# Designing a minibinder against [ribosomal protein bS18]-alanine N-acetyltransferase

A tyrosine stands out from a β-strand of the target, [ribosomal protein bS18]-alanine N-acetyltransferase, offering a ring to lean against and a hydroxyl for hydrogen bonding. The starting design, a 63-residue minibinder with three strands and a helix, meets it with both the helix and the second strand.

Target sequence: MLGRLGISYDDGSKDPDEIFNIAGYVSVWYQGDEAHITEIAVKGTLRGRGVGELLLIGSLKAAIGHGSKVMTLEARVSNFIAHRLYQKYSFKSVGIRKAYYSDNREDAVIMTTSPIDTPDYSALFNGLQESYLARWGRMDIQEY

Starting binder: QADIEFLRSGYGKDPNEPLVPPGAQVAFVFIEGDRLVFEKSRLTREKIEKRIRRFRKAAAAAR

Computed backbone of the complex, before any changes:
């Protein structure tokens, strides 16, 4: 008999699918010395609130901690806001994938960082993180 | 109504491809009060894909 007092303890955990609190996500595939961002997405109503930059900062920290030497991605050739963000973190164009996006056949630019395992990159990245904190007031990154 | 904007290559990809390539690591930014929190996911791949699918579906329903 376990029904004493009618108390239930079956909801001690939170719903792991709490999508209403998710502002964005990033997916990174590691191969050799490369960390490749396969997808990065931000909820549109949260644009301009530092979500995309935090996703990028967190991904770079994870890639550096993983021992990667570069980070790579594709971006629409027309997405100049994303290009400026990526260029701030040392990404540069290294090629084009023709008709890459299936919705409008847009070309993708292939971008890669300078070497992220170097003292020069560490100095750049630390400065960029300081600028992020100055603008948004905090940076909460949990890497487990 | 939720809007989703992709900063890069995920938007417009083949819908038949896996949402998360095998071996990819996923992180989320959560809203906690007035703060944004970046967290690498400890969920199983199946739970991560379910979460991403629901996130994307919310954006599609806004159209």
């Amino acid at each position: 008999m376990l029904g004493r007092l009618g108390i239930s303890y079956d909801d001690g955990s939170k719903d792991p699918d709490e999508i209403f609190n998710i502002a964005g996500y990033v997916s990174v595939w590691y191969q050799g010395d490369e960390a490749h961002i396969t997808e990065i997405a931000v909820k549109g109503t949260l644009r301009g609130r530092g979500v995309g930059e935090l996703l990028l900062i967190g991904s770079l920290k994870a890639a550096i901690g993983h021992g990667s030497k570069v980070m790579t991605l594709e971006a629409r050739v027309s997405n100049f806001i994303a290009h400026r963000l990526y260029q701030k973190y040392s990404f540069k164009s290294v090629g084009i994938r023709k008709a890459y996006y299936s919705d409008n056949r847009e070309d993708a630019v292939i971008m890669t960082t300078s070497p992220i395992d170097t003292p020069d990159y560490s100095a750049l990245f630390n400065g960029l993180q300081e600028s992020y904190l100055a603008r948004w007031g905090r940076m909460d990154i949990q890497e487990y | 109504q939720a809007d989703i904007e992709f900063l890069r290559s995920g938007y417009g990809k083949d819908p038949n491809e896996p949402l998360v390539p095998p071996g990819a690591q996923v992180a989320f930014v959560f809203i906690e009060g007035d703060r944004l929190v970046f967290e690498k996911s400890r969920l199983t791949r199946e739970k991560i894909e379910k979460r991403i699918r629901r996130f994307r579906k919310a954006a599609a329903a806004a159209r």

Every structure and every effect on binding here is a prediction model's presumably sensible guess, and none has been measured.

That tyrosine is the target's Y25. Nearby, the binder's first strand pairs with target I40 and its second runs along target N21 to V28, while the third joins the target's C-terminal strand. Each trial mutates the parent sequence, meaning the best design so far, and is compared with it.

## Trial 1: I4S, F30T and K50E

Together, I4S, F30T and K50E are predicted to be harmless but bring no gain, so the parent sequence stays. Binder position 4 only grazes the target with either side chain, and helix position 50 makes no lasting contact. On the second strand, threonine still rests against target I22 as F30 does, which suggests that this contact does not require a ring.

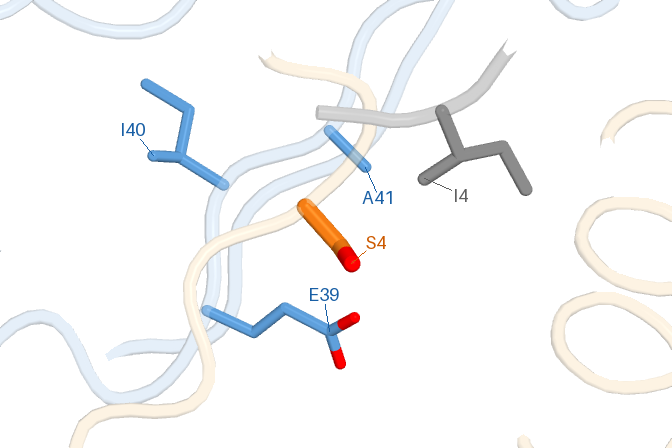
I4S near target E39, I40 and A41, with the old binder laid onto the new pose, the old side chain in gray, the new one in orange and target residues in blue. Here and below, any dashes link polar atoms that lie close in one sampled model; a bond that most other predictions lack is treated as absent in the text.

## Trial 2: K40Q, R51I and R54K

Predicted binding is about the same with K40Q, R51I and R54K, and they are not kept. In the helix, position 51 loosens its hold on target I22 and position 54 lets go of target I19. Position 40, on the third strand, loses contacts that were already faint. These interactions appear to contribute little.

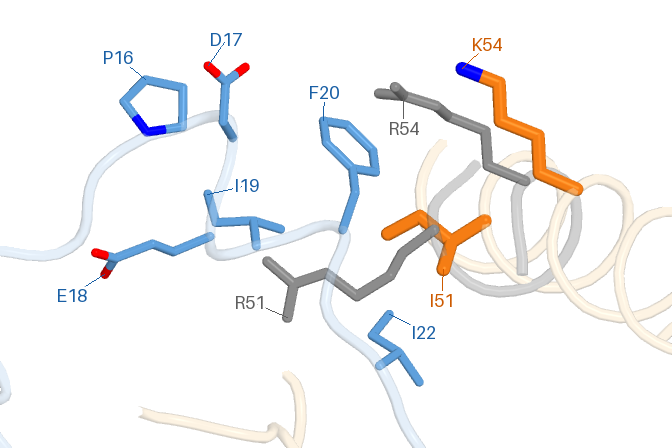
R51I and R54K beside target P16 to F20 and I22.

## Trial 3: R8A

R8A is predicted to be helpful and enters the parent sequence. The arginine, on the first strand, merely brushes target T38, E39, E74 and Y101, whereas alanine nestles against target I40 and forms a backbone hydrogen bond with it.

Its neighbours benefit too: binder L7 reaches target A82, and binder S9 and G10 gain hydrogen bonds to target Y101 and T38, respectively. Removing a long side chain probably lets the strand lie close enough for its backbone to engage.

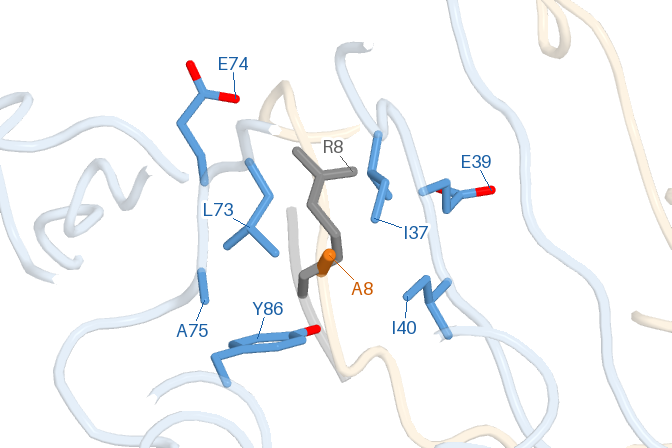
R8A among target I37, I40, L73, E74 and Y86.

## Trial 4: G12P, K13T and A62S

The combination of G12P, K13T and A62S is predicted to be neutral and is set aside. Proline at loop position 12 gives up a backbone hydrogen bond to target S102, apparently at little net cost. Binder positions 13 and 62 have no consistent partner before or after.

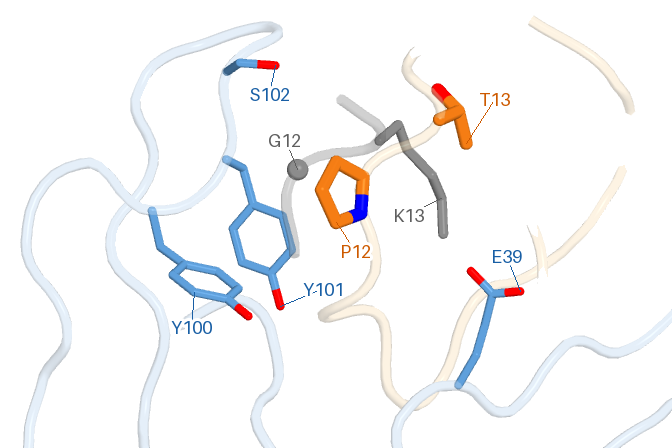
G12P and K13T near target E39, Y100, Y101 and S102.

## Trial 5: E5R, V29T and F55N

E5R, V29T and F55N bring a large predicted loss. The variant cannot be placed reliably on the target, so only the old contacts offer clues. Binder E5 forms a salt bridge with target R47, which arginine would be expected to repel. Binder V29 sits against the hydrophobic target residues V51, L54 and L55, and F55 in the helix covers target I22 to Y25 and K43. Polar replacements plausibly suit neither patch, but no single mutation can be blamed.

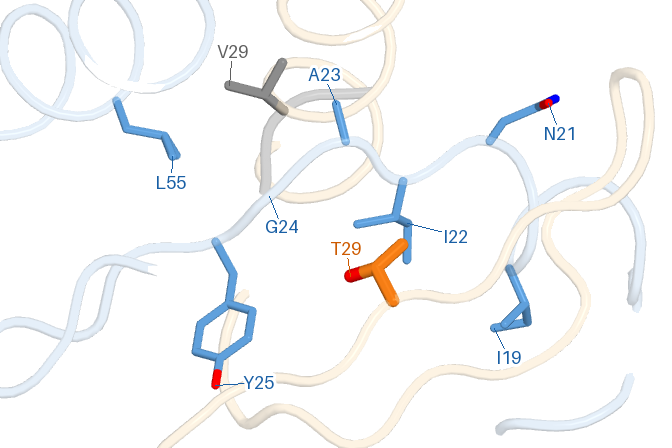
V29T, with the variant laid onto the earlier design's pose, near target A23, G24, Y25 and L55.

## Trial 6: D3A, S9N and L19Y

With D3A, S9N and L19Y, the design is predicted to bind better, and all three are carried forward. Loop position 3 retains its backbone bond to target G44. On the first strand, asparagine preserves serine's backbone bonds to target E74 and Y101, and adds packing and a further hydrogen bond with Y101. In the following loop, L19 has no stable partner, but tyrosine lies against target T38 and E39 and makes backbone hydrogen bonds there. Both new polar side chains seem suited to this polar surface, though each mutation's share of the gain is unknown.

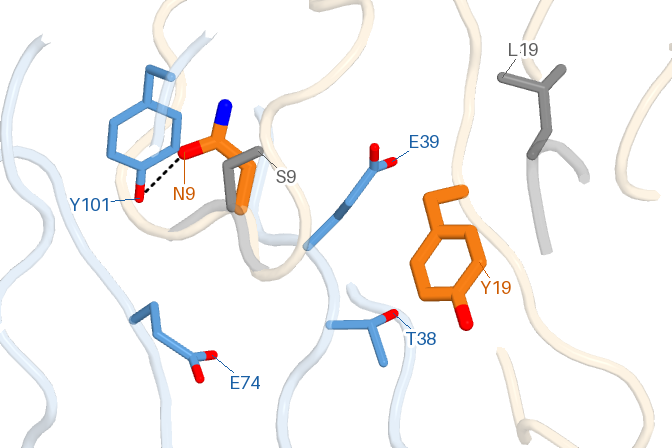
S9N and L19Y with target T38, E39, E74 and Y101.

## Trial 7: F6Q, K40F and I52F

The set F6Q, K40F and I52F is predicted to be harmful. On the first strand, glutamine trades the ring's contact with target A41 for a hydrogen bond to target E39, while binder Y19 loses its own bond to that glutamate. Binder F40 adds contact with target A62 and a backbone bond to target Y144, and F52 stays on target Y25. The exchange at position 6 is a possible cause, but it is not isolated.

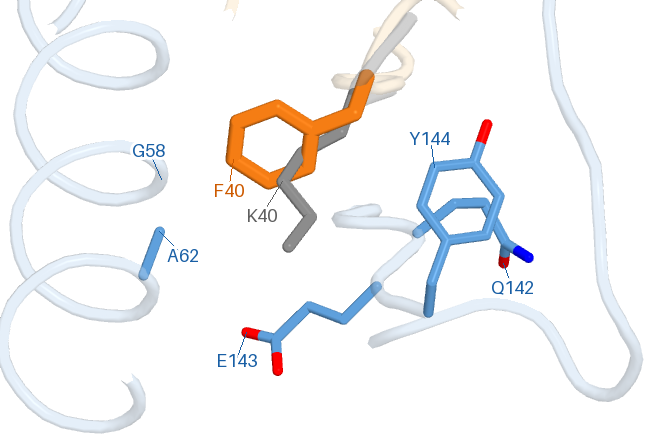
K40F beside target G58, A62 and Q142 to Y144.

## Trial 8: E5D, N9T and K40P

E5D, N9T and K40P leave predicted binding essentially level, and the parent sequence stands. Aspartate maintains the salt bridge to target R47. Threonine keeps the backbone bonds at position 9, with its other hydrogen bond going to target E39 in place of Y101. Proline fits against target Q142 to Y144. The main interactions survive, which may explain the tolerance.

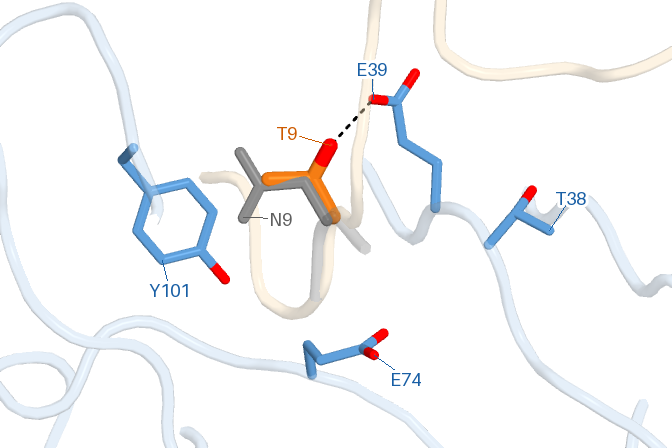
N9T with target T38, E39, E74 and Y101.

## Trial 9: L7A

L7A alone gives a predicted loss. Leucine fills a space among target I40, G52 and A82, with backbone bonds to target I40 and Y86. Alanine holds none of these, and the salt bridge from binder E5 to target R47 also disappears. The leucine's hydrophobic bulk seems to anchor the first strand.

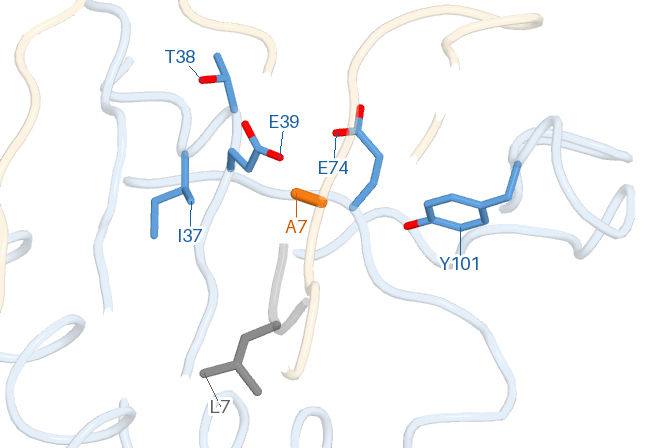
L7A, with the old binder laid onto the new pose, near target I37, T38, E39 and E74.

## Trial 10: A8F, I31P and R42E

The variant carrying A8F, I31P and R42E is predicted to bind far worse. Position 8 leaves target I40, L73 and Y86 for a backbone bond to target Y100, and binder L7 loses target G52 and A82, as though the ring cannot fit. On the second strand, proline, which has no amide hydrogen, loses the backbone pairing with target N21. Either change could be costly. Loop position 42 has no regular contact in either form.

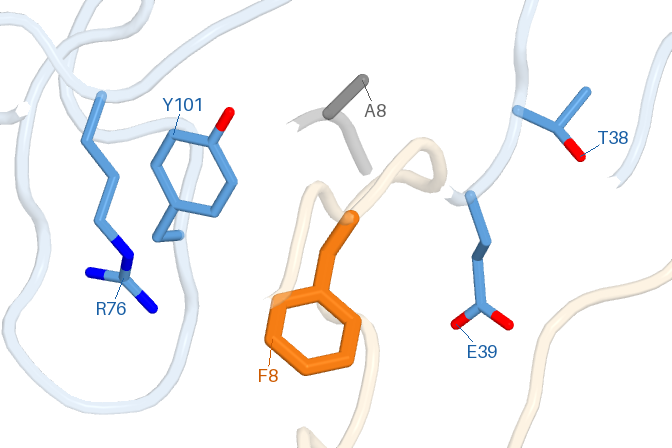
A8F, with the old binder laid onto the new pose, near target T38, E39, R76 and Y101.

## Trial 11: G12D

G12D is predicted to be harmful. The loop's backbone bond from position 12 to target S102 fades to a glancing contact. Proline loses that bond in trial 4 without a net penalty, so the bond alone is a poor explanation. A negative charge may be unwelcome near target D103, but the contacts do not establish this.

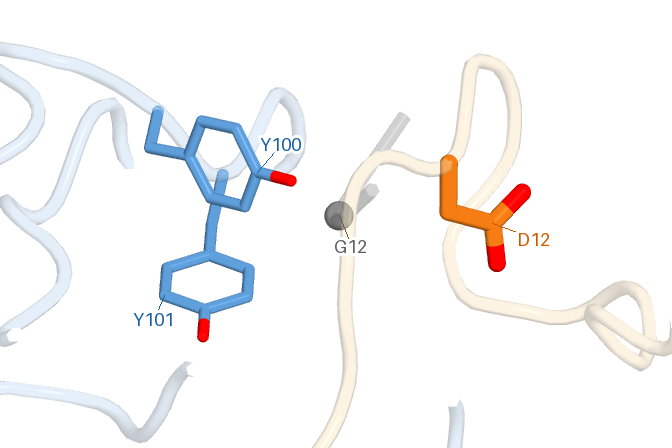
G12D beside target Y100 and Y101.

## Trial 12: A27V

A large predicted loss follows from A27V. This second-strand position still pairs with the backbone of target V26, yet binder V29 loses target V51, binder F38 loses target L55, and binder E39 loses target Q142. The branched side chain probably acts as a wedge, disturbing the fit of both the second and third strands.

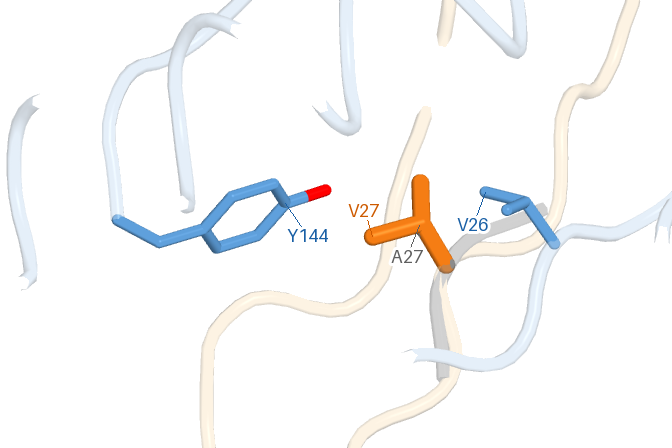
A27V with target V26 and Y144.

## Trial 13: A3N

With A3N, the design is predicted to bind worse. Both residues make the same backbone hydrogen bond from the N-terminal loop to target G44, so the contacts leave this result unexplained.

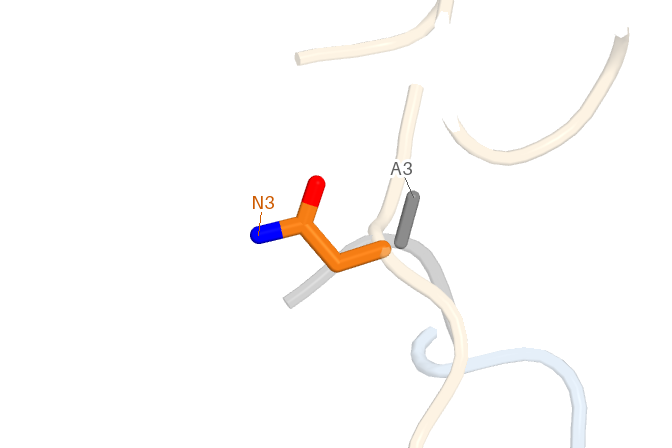
A3N, with no target residue close enough to be drawn.

## Trial 14: Q1W, F6Q and D34S

Q1W, F6Q and D34S add up to a predicted loss. At the N-terminus, tryptophan leans on target R47 in place of a hydrogen bond to target G44. Serine removes a loop's salt bridge to target R138. Binder Q6 again swaps target A41 for E39, and binder Y19 again loses its bond there. The repetition casts suspicion on F6Q without proving it responsible.

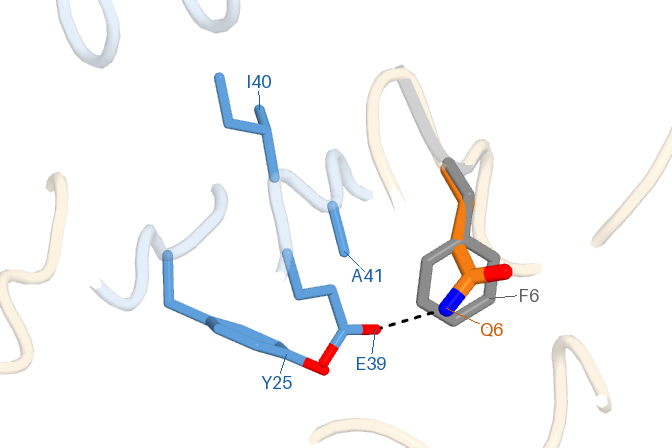
F6Q near target Y25, E39, I40 and A41.

## Trial 15: F30Q

F30Q is predicted to weaken binding. The ring rests on target I22, while glutamine only skims that residue and its surroundings. Since threonine keeps the contact and is tolerated in trial 1, packing against this isoleucine seems to matter more than aromaticity.

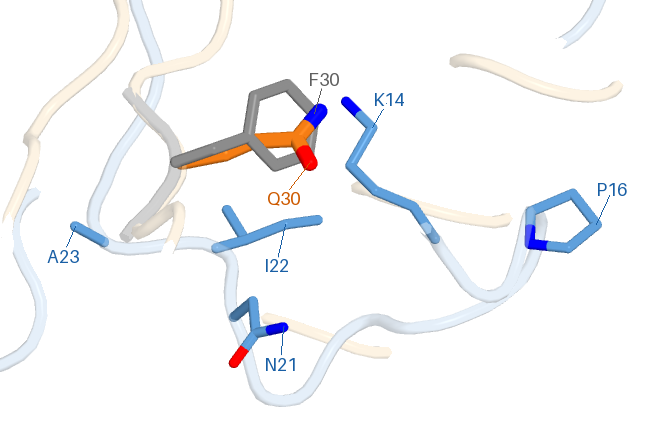
F30Q beside target K14, P16, N21, I22 and A23.

## Trial 16: F55L

The prediction for F55L is a loss. Leucine still touches target I22, Y25 and K43 but no longer reaches A23, and new contacts elsewhere do not compensate. A broad, flat ring likely covers this patch better than a smaller aliphatic group.

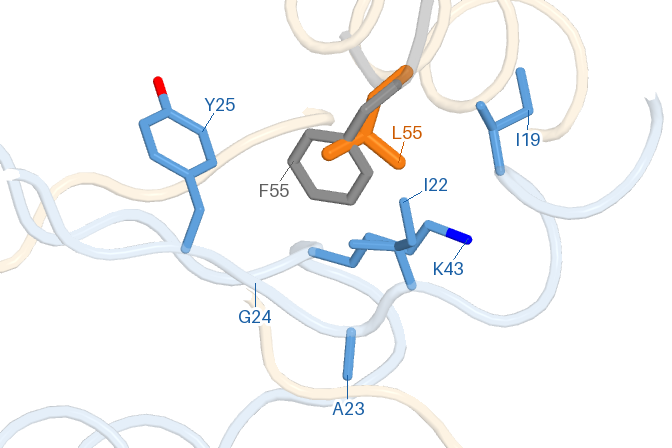
F55L with target I19, I22 to Y25, and K43.

## Trial 17: E5K, L7P and K13R

Combined, E5K, L7P and K13R are predicted to be harmful. The binder shifts on the target: lysine loses the salt bridge to target R47, and proline gives up the leucine's anchoring contacts. In the loop, binder R13 gains a salt bridge to target E39 and bonds to target T38 and Y100, but these apparently cannot make up for a dislodged first strand.

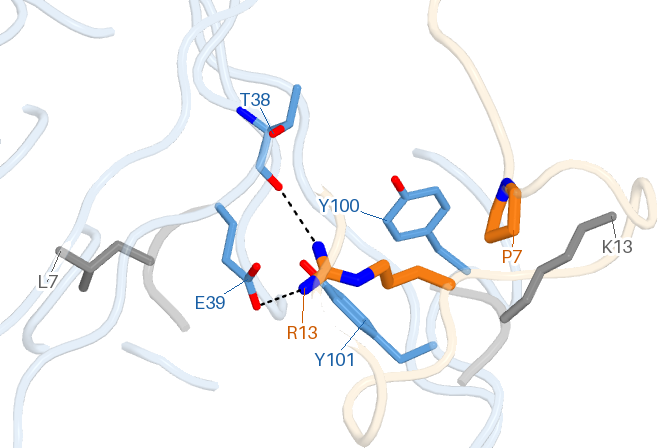
L7P and K13R, with the old binder laid onto the new pose, near target T38, E39, Y100 and Y101.

## Trial 18: P18V, V20L and I52E

P18V, V20L and I52E are predicted to bind far worse as a set. Loop positions 18 and 20 remain at the fringe of the interface, while helix position 52 loses its contact with target Y25. Putting a charge where a hydrophobic side chain meets that ring is a likely cause, although the loop mutations may contribute.

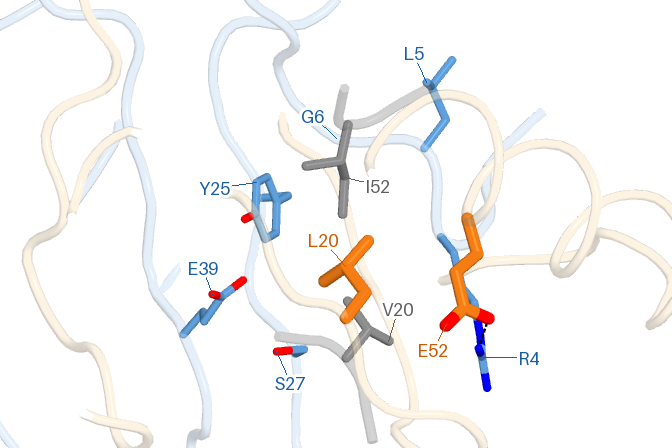
V20L and I52E near target R4 to G6, Y25, S27 and E39.

## Trial 19: N9Q, V26A and L36F

N9Q, V26A and L36F are predicted to be harmless, with no gain to carry forward. Glutamine keeps the backbone bonds and packing at position 9 but drops the extra hydrogen bond to target Y101. Binder A26 largely withdraws from target S27, while F36 on the third strand extends from target V51 to A23 and R49. These changes may offset one another.

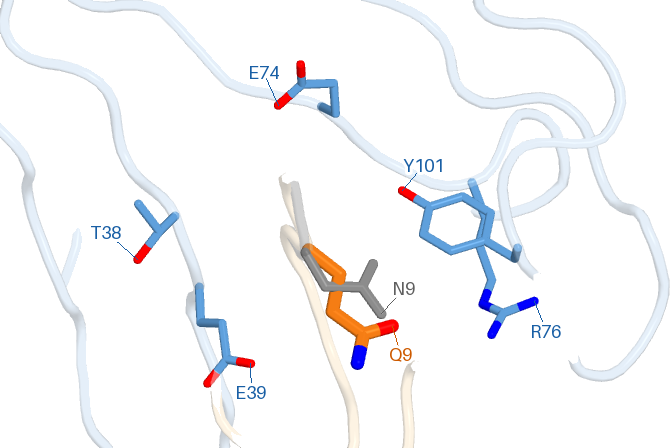
N9Q among target T38, E39, E74, R76 and Y101.

## The resulting design

The best design is the parent sequence from trial 6, carrying D3A, R8A, S9N and L19Y. It is predicted to bind far better than the start, and its interface is modelled with confidence.

Final binder: QAAIEFLANGYGKDPNEPYVPPGAQVAFVFIEGDRLVFEKSRLTREKIEKRIRRFRKAAAAAR

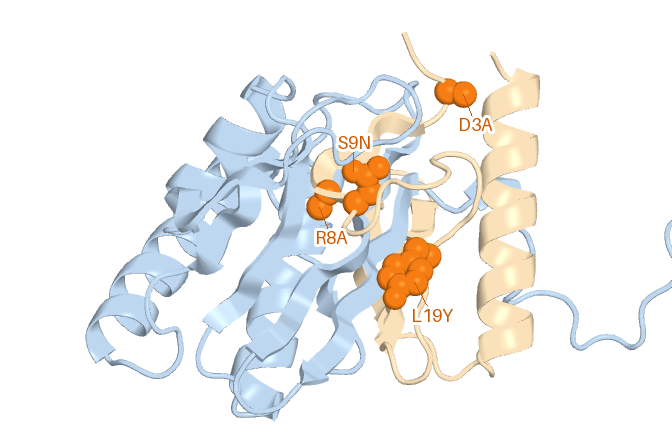
The whole final complex, with the target in pale blue, the binder in pale orange and the side chains that differ from the start as orange spheres.

## What this target wants from a binder

The predictions favor strands that lie close enough to pair with the target's backbone, with small alanines at binder positions 8 and 27. Beside these they favor hydrophobic anchors: L7 against target I40 and A82, F55 and a nonpolar residue 52 on target Y25, and a residue 30 that rests on target I22. Binder V29 and F38 cover target L54 and L55, though neither is tested alone.

Among polar contacts, the better-predicted designs have an acidic residue 5 facing target R47, a neutral polar residue 9 beside target Y101, and Y19 on target T38 and E39, all on the evidence of combined mutations. The predictions argue against bulk at positions 8 and 27, smaller anchors at 7 and 55, asparagine at 3, aspartate at 12 and glutamine at 30. Less directly, they also disfavor proline at the paired positions 7 and 31, a positive charge at 5, and polar replacements at 6, 29 and 52.